Target: Clp R domain-containing protein from Thermogemmatispora

Target sequence: MVQSRFHYFTDSAKLALKEAQQSAERYQQTYIAPEHLLLGITTSGTTTVSKLLERLEVDQSLLHAATERAIADWLAAHSGGETSWQGLTPETRQAIELAVGEASREQQGFIGSEHLLLALLSQSGTLASEVLERAGLDLERARVKLHRLRQEGHASEP

Starting minibinder sequence: DEKSEKELAEALSKFSSYLKENPKVDEDEAKAAIESIAKEYPDNKEIKEDLEFDYWFWYLVNR

Modelled complex:
């Protein structure tokens, strides 16, 4: 069924997804959006994402805080009524599918939280992509730096 | 469109409630519940796939 479509999410990727759900609950939101996934990626430490952000000269703690601020500002501007739990937004589903594509581009047999990050960066018009762009992240540069980390033996995960 | 988005939101809400009420549901039971919900929206062919995706996510994170 669904599991055969999503082969091998690493422990760091699974933890990022779990943290994303917990972030949405903490903000009392009824859905998991790309910005929650970005929180999970920047909270649930992996050595690969931390090393990638370091190589991109982006402070992970500042990125996390900027994401939290963006969510809070958005919620303050968009107070809504009661809604039932809705699960993943379409954009979050797309991000997870794009992460599989990023792993394939890298010829990896696993999907790590670094691929989730690249997926979020490849989207446009999401709150997460706006935060990432304002932090100065560039998709092609990120792909190059991740490739170099792999070649140097600094970013192996299963 | 707006109708399809509303139908998806309703289907997702129903399935989320189902999972909360059935935290030990196995894959065959979840598939049956998904089929049952999807039949309520016969013109929205993407609901089944989206519910299956959300089951995978729920399983991955909560099980």
């Amino acid at each position: 069924m669904v599991q055969s479509r999503f082969h091998y999410f690493t422990d760091s990727a699974k933890l990022a997804l779990k943290e994303a759900q917990q972030s949405a609950e903490r903000y009392q939101q009824t859905y998991i959006a790309p910005e929650h996934l970005l929180l999970g990626i920047t909270t649930s430490g992996t050595t690969t994402v931390s090393k990638l952000l370091e190589r991109l000269e982006v402070d992970q703690s500042l990125l996390h805080a900027a994401t939290e601020r963006a969510i809070a500002d958005w919620l303050a501007a968009h107070s809504g009524g009661e809604t039932s739990w809705q699960g993943l937004t379409p954009e979050t589903r797309q991000a997870i599918e794009l992460a599989v594509g990023e792993a394939s581009r890298e010829q990896q047999g696993f999907i790590g939280s670094e691929h989730l990050l690249l997926a979020l960066l490849s989207q446009s018009g999401t709150l997460a992509s706006e935060v990432l762009e304002r932090a100065g992240l560039d998709l092609e540069r990120a792909r190059v730096k991740l490739h170099r980390l792999r070649q140097e033996g600094h970013a192996s995960e299963p | 469109d707006e109708k399809s988005e509303k139908e998806l939101a309703e289907a997702l809400s129903k399935f989320s409630s189902y999972l909360k009420e059935n935290p030990k549901v196995d894959e065959d039971e979840a598939k049956a519940a998904i089929e049952s919900i999807a039949k309520e929206y016969p013109d929205n062919k993407e609901i089944k796939e989206d519910l299956e995706f959300d089951y995978w996510f729920w399983y991955l994170v909560n099980r």

All structures and binding effects here are computed, and only experiments could confirm them.

## Mutant 1

What do Y55->F and L60->A in the starting binder do to the strength of the complex?

Prediction: They strengthen it. In the binder's third helix, Y55 touches target M1, while F55, lacking the hydroxyl, has no steady partner. Shrinking L60 to alanine trades target K14 for F6, and binder D50 gains a salt bridge to target R93. Neither mutation can be credited alone. Both carry forward, making this the current lead.

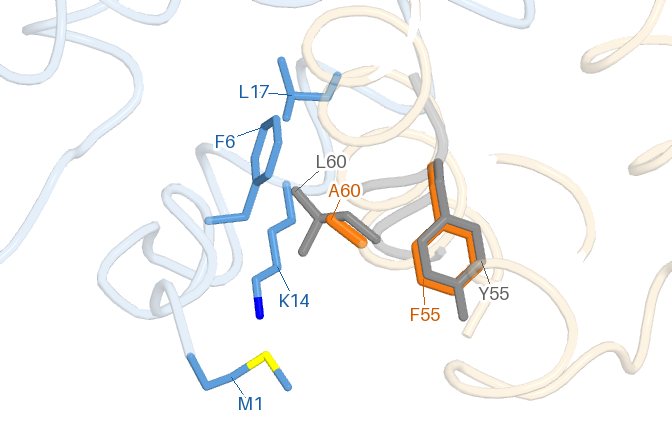
L60->A and Y55->F, with old side chains in gray, new ones in orange, and target M1, F6, K14 and L17 in blue. Dashes in these pictures mark polar contacts in a single prediction; the text counts only contacts that most of the models share.

## Mutant 2

Do E2->A and D54->M make the current lead stickier to the target?

Prediction: No, far less sticky. Binder E2, in the first helix, has no lasting target contact, but D54, in the third, touches target L88 and forms a salt bridge with R93. The mutant cannot be placed reliably on the target. Losing that charge pair is the likelier cause, and both mutations are dropped.

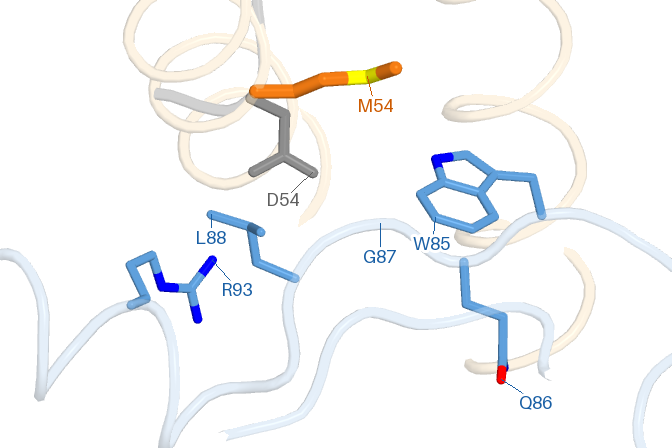
D54->M beside target W85, L88 and R93.

## Mutant 3

Does F53->I improve binding, or is it a liability?

Prediction: It improves binding. From the third helix, F53 reaches target R5, F6, L88, R93, I96 and E97. Isoleucine keeps only R93, I96 and E97. The binder shifts, its A60 meeting target F9 while its S16 leaves target W85 and its D50 loses the salt bridge. A compact hydrophobic side chain may sit better against this target helix, even with fewer contacts. I53 joins the current lead.

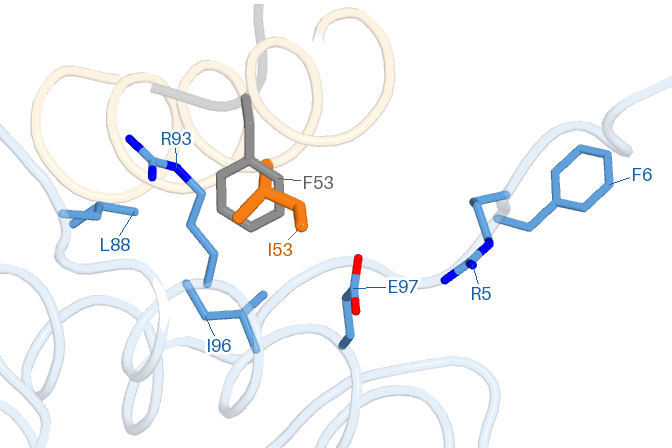
F53->I among target F6, L88, R93, I96 and E97.

## Mutant 4

Suppose F57->L were introduced into the binder. What would happen to its binding?

Prediction: It would probably weaken sharply. The F57 ring, on the third helix, rests in a hydrophobic patch formed by target L17, I32 and L88. With leucine, no dependable bound arrangement emerges. Leucine is also hydrophobic, so the ring's size and flat shape probably matter. F57 stays.

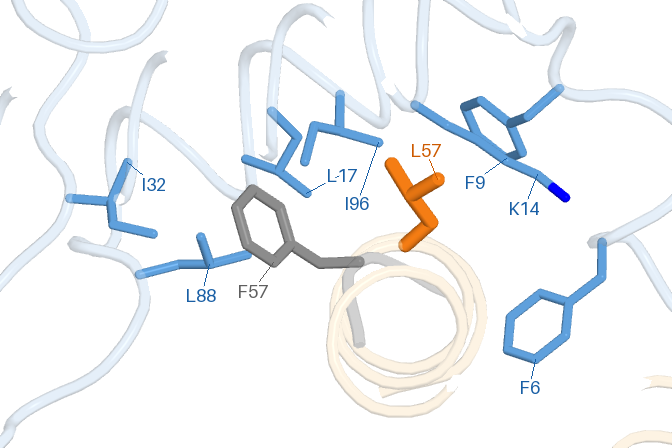
F57->L facing target L17, I32, L88 and I96.

## Mutant 5

Which direction does the affinity for the target move with E49->N and D54->A?

Prediction: Steeply downward. On the third helix, N49 replaces a like-charge encounter with target E97 by hydrogen bonds to R5 and E97, which looks favorable. But A54 loses the salt bridge to target R93 and only grazes L88. That loss seems to outweigh any benefit at position 49, and neither mutation is kept.

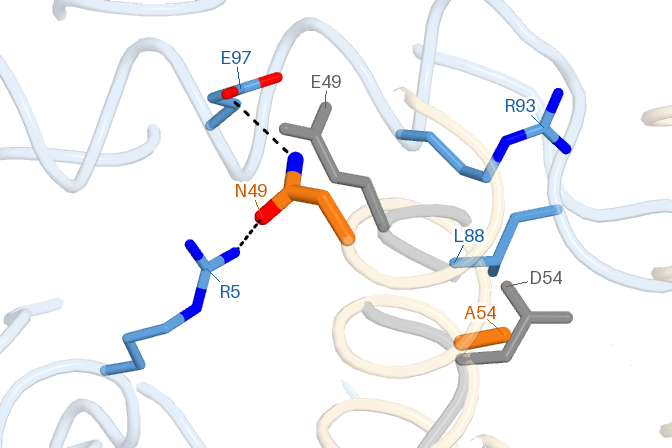
E49->N and D54->A with target R5, L88, R93 and E97.

## Mutant 6

What do L12->V and K31->E do to the strength of the complex?

Prediction: They strengthen it. In the first helix, L12 leans on target R93, whereas the shorter valine just brushes Q86 and R93. Position 31, in the second helix, has no steady partner with either charge here. Binder W56 picks up target I96, but the contacts do not clearly explain the gain. Both mutations enter the current lead.

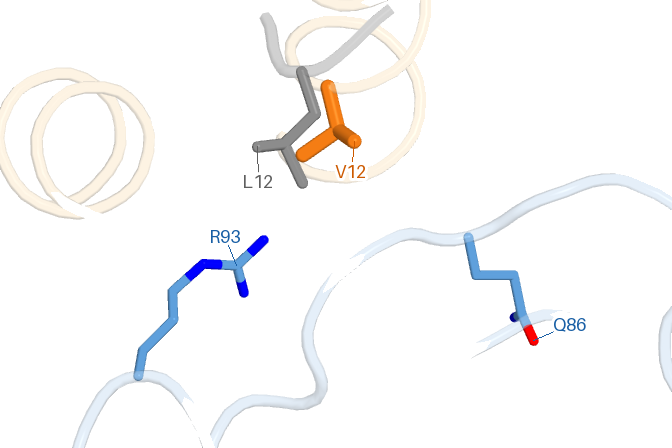
L12->V near target Q86 and R93.

## Mutant 7

Does D54->W make this binder stickier to the target?

Prediction: No, much less sticky. Aspartate lies against target L88 and pairs with the positive R93. Tryptophan is bulky and uncharged, and the mutant finds no convincing position on the target. Extra hydrophobic surface apparently cannot replace the salt bridge, so D54 stays.

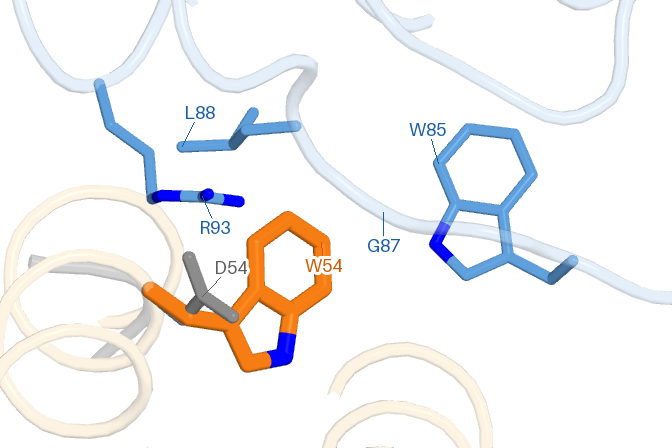
D54->W beside target W85, G87, L88 and R93.

## Mutant 8

Do I53->W and V61->I improve binding, or are they a liability?

Prediction: They are a liability. W53 adds target V2, R5 and F6 to isoleucine's contacts, and I61, late in the third helix, adds target Q21 to L17 and K18. However, the binder shifts, and target R93 forms its salt bridge with binder D50 instead of D54. The large ring may push the helix out of place, though its effect is not isolated. Both are dropped.

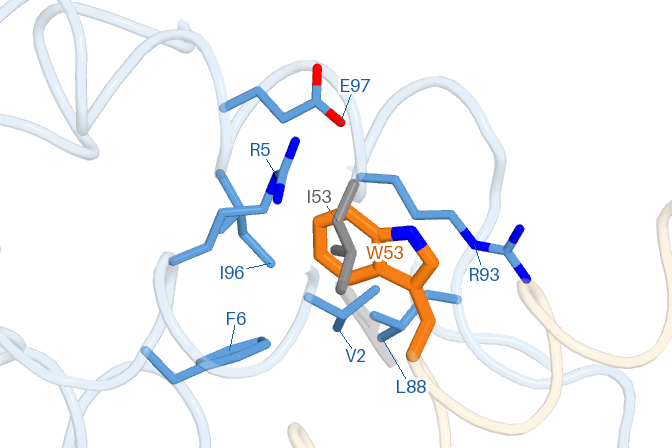
I53->W among target V2, R5, F6, R93, I96 and E97.

## Mutant 9

Suppose W56->M were introduced. What would happen to binding?

Prediction: It would likely improve. W56, on the third helix, donates a hydrogen bond to the backbone of target V2 and touches R5, F6, F9, I96 and V100. Methionine settles against target F6, H7 and F9, while binder F57 gains target I96. A flexible side chain may follow this aromatic loop better and let the neighboring ring seat more fully. M56 joins the current lead.

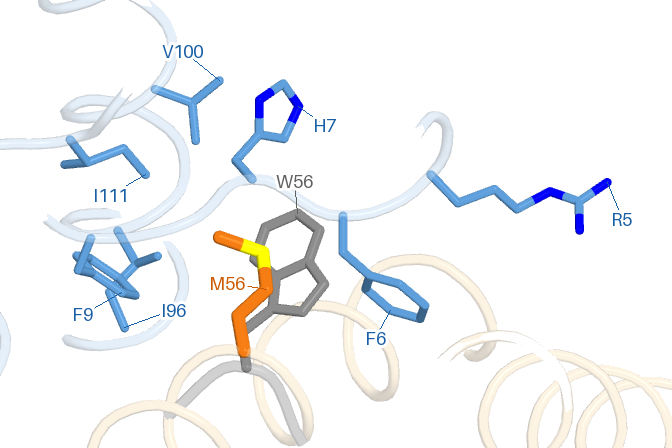
W56->M among target F6, H7, F9, I96 and V100.

## Mutant 10

Which direction does the affinity move with Y59->D?

Prediction: Nowhere; it stays about level. Y59, on the third helix, only skims target Y8, and aspartate makes no lasting contact. Tolerance of so different a side chain suggests a peripheral position. The current lead keeps Y59.

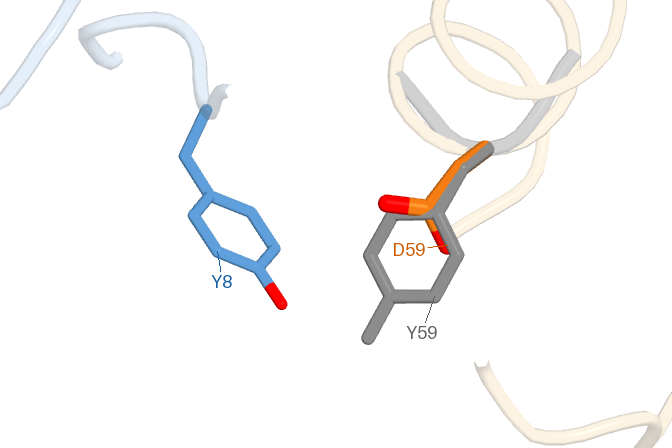
Y59->D near target Y8.

## Mutant 11

What do E27->T and F57->Y do to the strength of the complex?

Prediction: Nothing notable. In the second helix, E27 touches target Q3, F6 and Y8 and hydrogen-bonds to Y8; threonine retains only F6. Y57 keeps the ring's contacts and adds target L37 and a hydrogen bond to the L17 backbone. Binder E52 also gains a salt bridge to target R5. Gains and losses may cancel, or each may be minor. Neither mutation is kept.

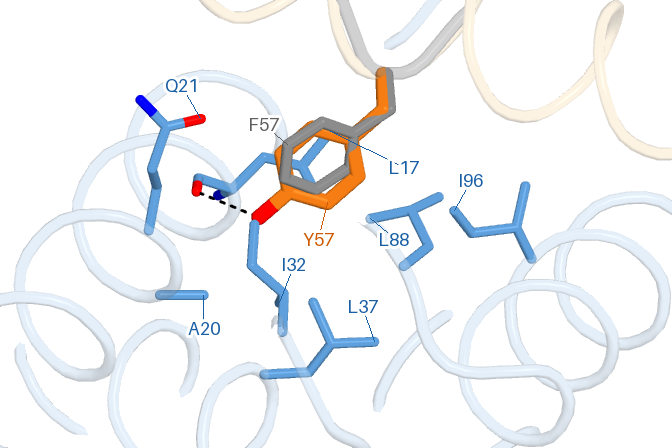
F57->Y facing target L17, I32, L37, L88 and I96.

## Mutant 12

Does E52->D make this binder stickier to the target?

Prediction: No, about equally sticky. E52, on the third helix, touches target F6. The shorter aspartate keeps that contact and adds a salt bridge to target R5. A charge pair with a loop residue may barely repay the cost of shedding water and losing mobility. E52 stays.

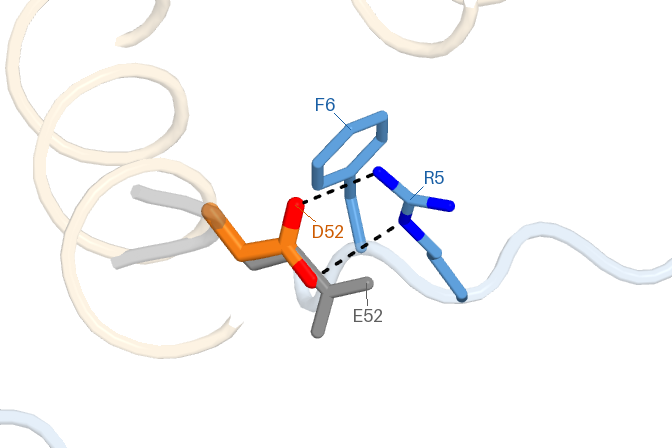
E52->D beside target R5 and F6.

## Mutant 13

Do I53->L and F57->L improve binding, or are they a liability?

Prediction: They are a severe liability. In the current lead, I53 meets target R93, I96 and E97, and F57 meets target L17, I32, L88 and I96. The double mutant yields no trustworthy complex. F57->L alone has the same effect in mutant 4, so the missing ring is probably explanation enough, leaving I53->L unresolved. Both are dropped.

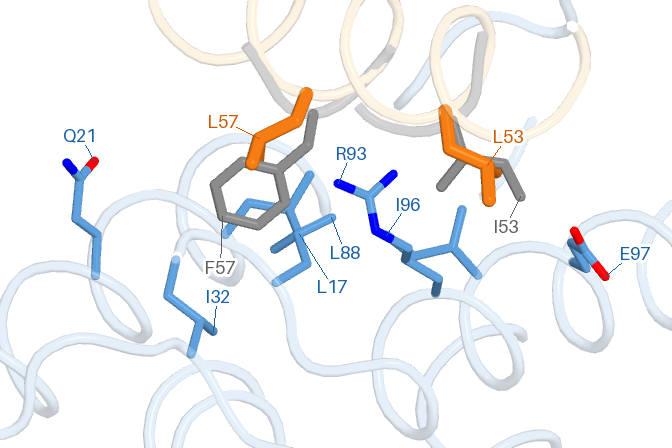
F57->L and I53->L with target L17, I32, L88, R93 and I96.

## Mutant 14

Suppose D50->Y were introduced. What would happen to binding?

Prediction: It would probably weaken. At this third-helix position both side chains lie against target R93, so the contacts alone do not explain the drop. Aspartate may offer the arginine useful electrostatic attraction even without a salt bridge. D50 stays.

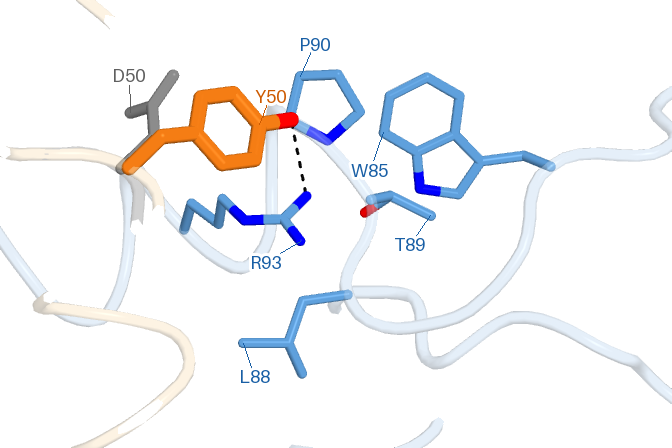
D50->Y near target W85, P90 and R93.

## Mutant 15

Which direction does the affinity move with E52->Y and Y59->V?

Prediction: It stays roughly put. Y52 keeps glutamate's contact with target F6 and adds R5, while V59 gives up a faint touch on target Y8. Along with mutants 10 and 12, this suggests that both positions accept varied chemistry. The current lead is unchanged.

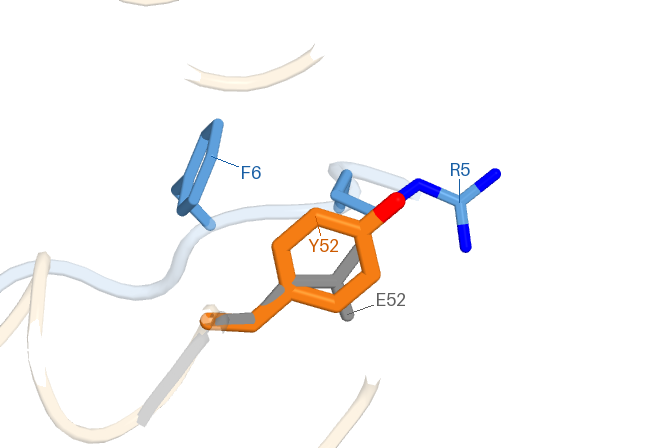
E52->Y beside target R5 and F6.

## Mutant 16

What do F55->W and V61->T do to the strength of the complex?

Prediction: Nothing notable. F55 touches target F6 in the current lead, and tryptophan does likewise. Threonine, branched like valine but polar, preserves the contacts with target L17 and K18, although binder F57 loses target I96. Retaining a ring at 55 and the shape at 61 appears sufficient. Neither mutation carries forward.

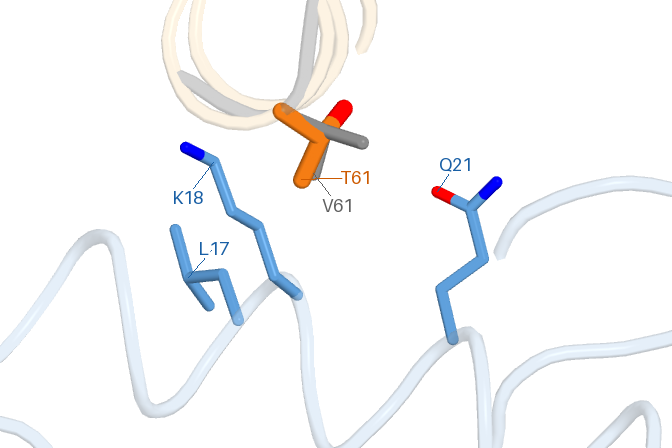
V61->T against target L17, K18 and Q21.

## Mutant 17

Does D54->M on its own make this binder stickier to the target?

Prediction: No, far less sticky. The salt bridge to target R93 disappears, and methionine makes only glancing contact with L88 and R93. This separates the mutation from its partner in mutant 2 and supports the inference that the negative charge matters here. D54 stays.

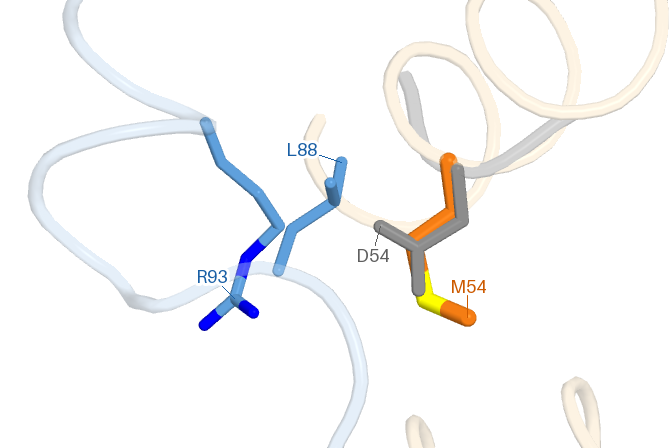
D54->M beside target L88 and R93.

## The resulting design

The best design overall is mutant 9, which carries L12->V, K31->E, F53->I, Y55->F, W56->M and L60->A. It is predicted to bind far better than the starting design, with a confidently modelled interface.

Final sequence: DEKSEKELAEAVSKFSSYLKENPKVDEDEAEAAIESIAKEYPDNKEIKEDLEIDFMFWYAVNR

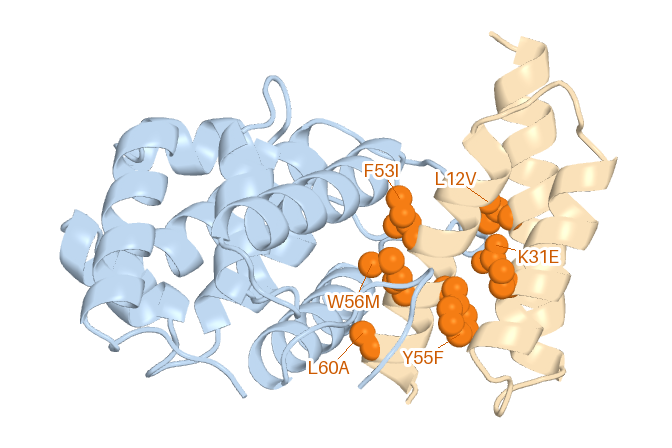
The whole final complex, with the target in pale blue, the binder in pale orange, and side chains that differ from the start as orange spheres.

## What this target wants

The predictions favor an interface carried by the binder's third helix, with two anchors: aspartate at 54 to pair with target R93, and an aromatic ring at 57 against target L17, I32, L88 and I96. Phenylalanine serves there, and tyrosine appears tolerated.

Around these anchors they favor moderate bulk: isoleucine at 53 against target R93, I96 and E97, methionine at 56 along target F6, H7 and F9, and aspartate at 50 near target R93. Binder F55, A60 and V61 extend the hydrophobic face. In the final complex, binder E27 hydrogen-bonds to target Y8 and binder E31 pairs with target R5. None of these last five positions is tested alone, while positions 52 and 59 appear permissive.

The predictions argue against uncharged replacements at 54, leucine at 57, tyrosine at 50, and large rings at 53 or 56. Added contacts alone do not reliably raise predicted affinity, least of all when they come at the expense of an anchor.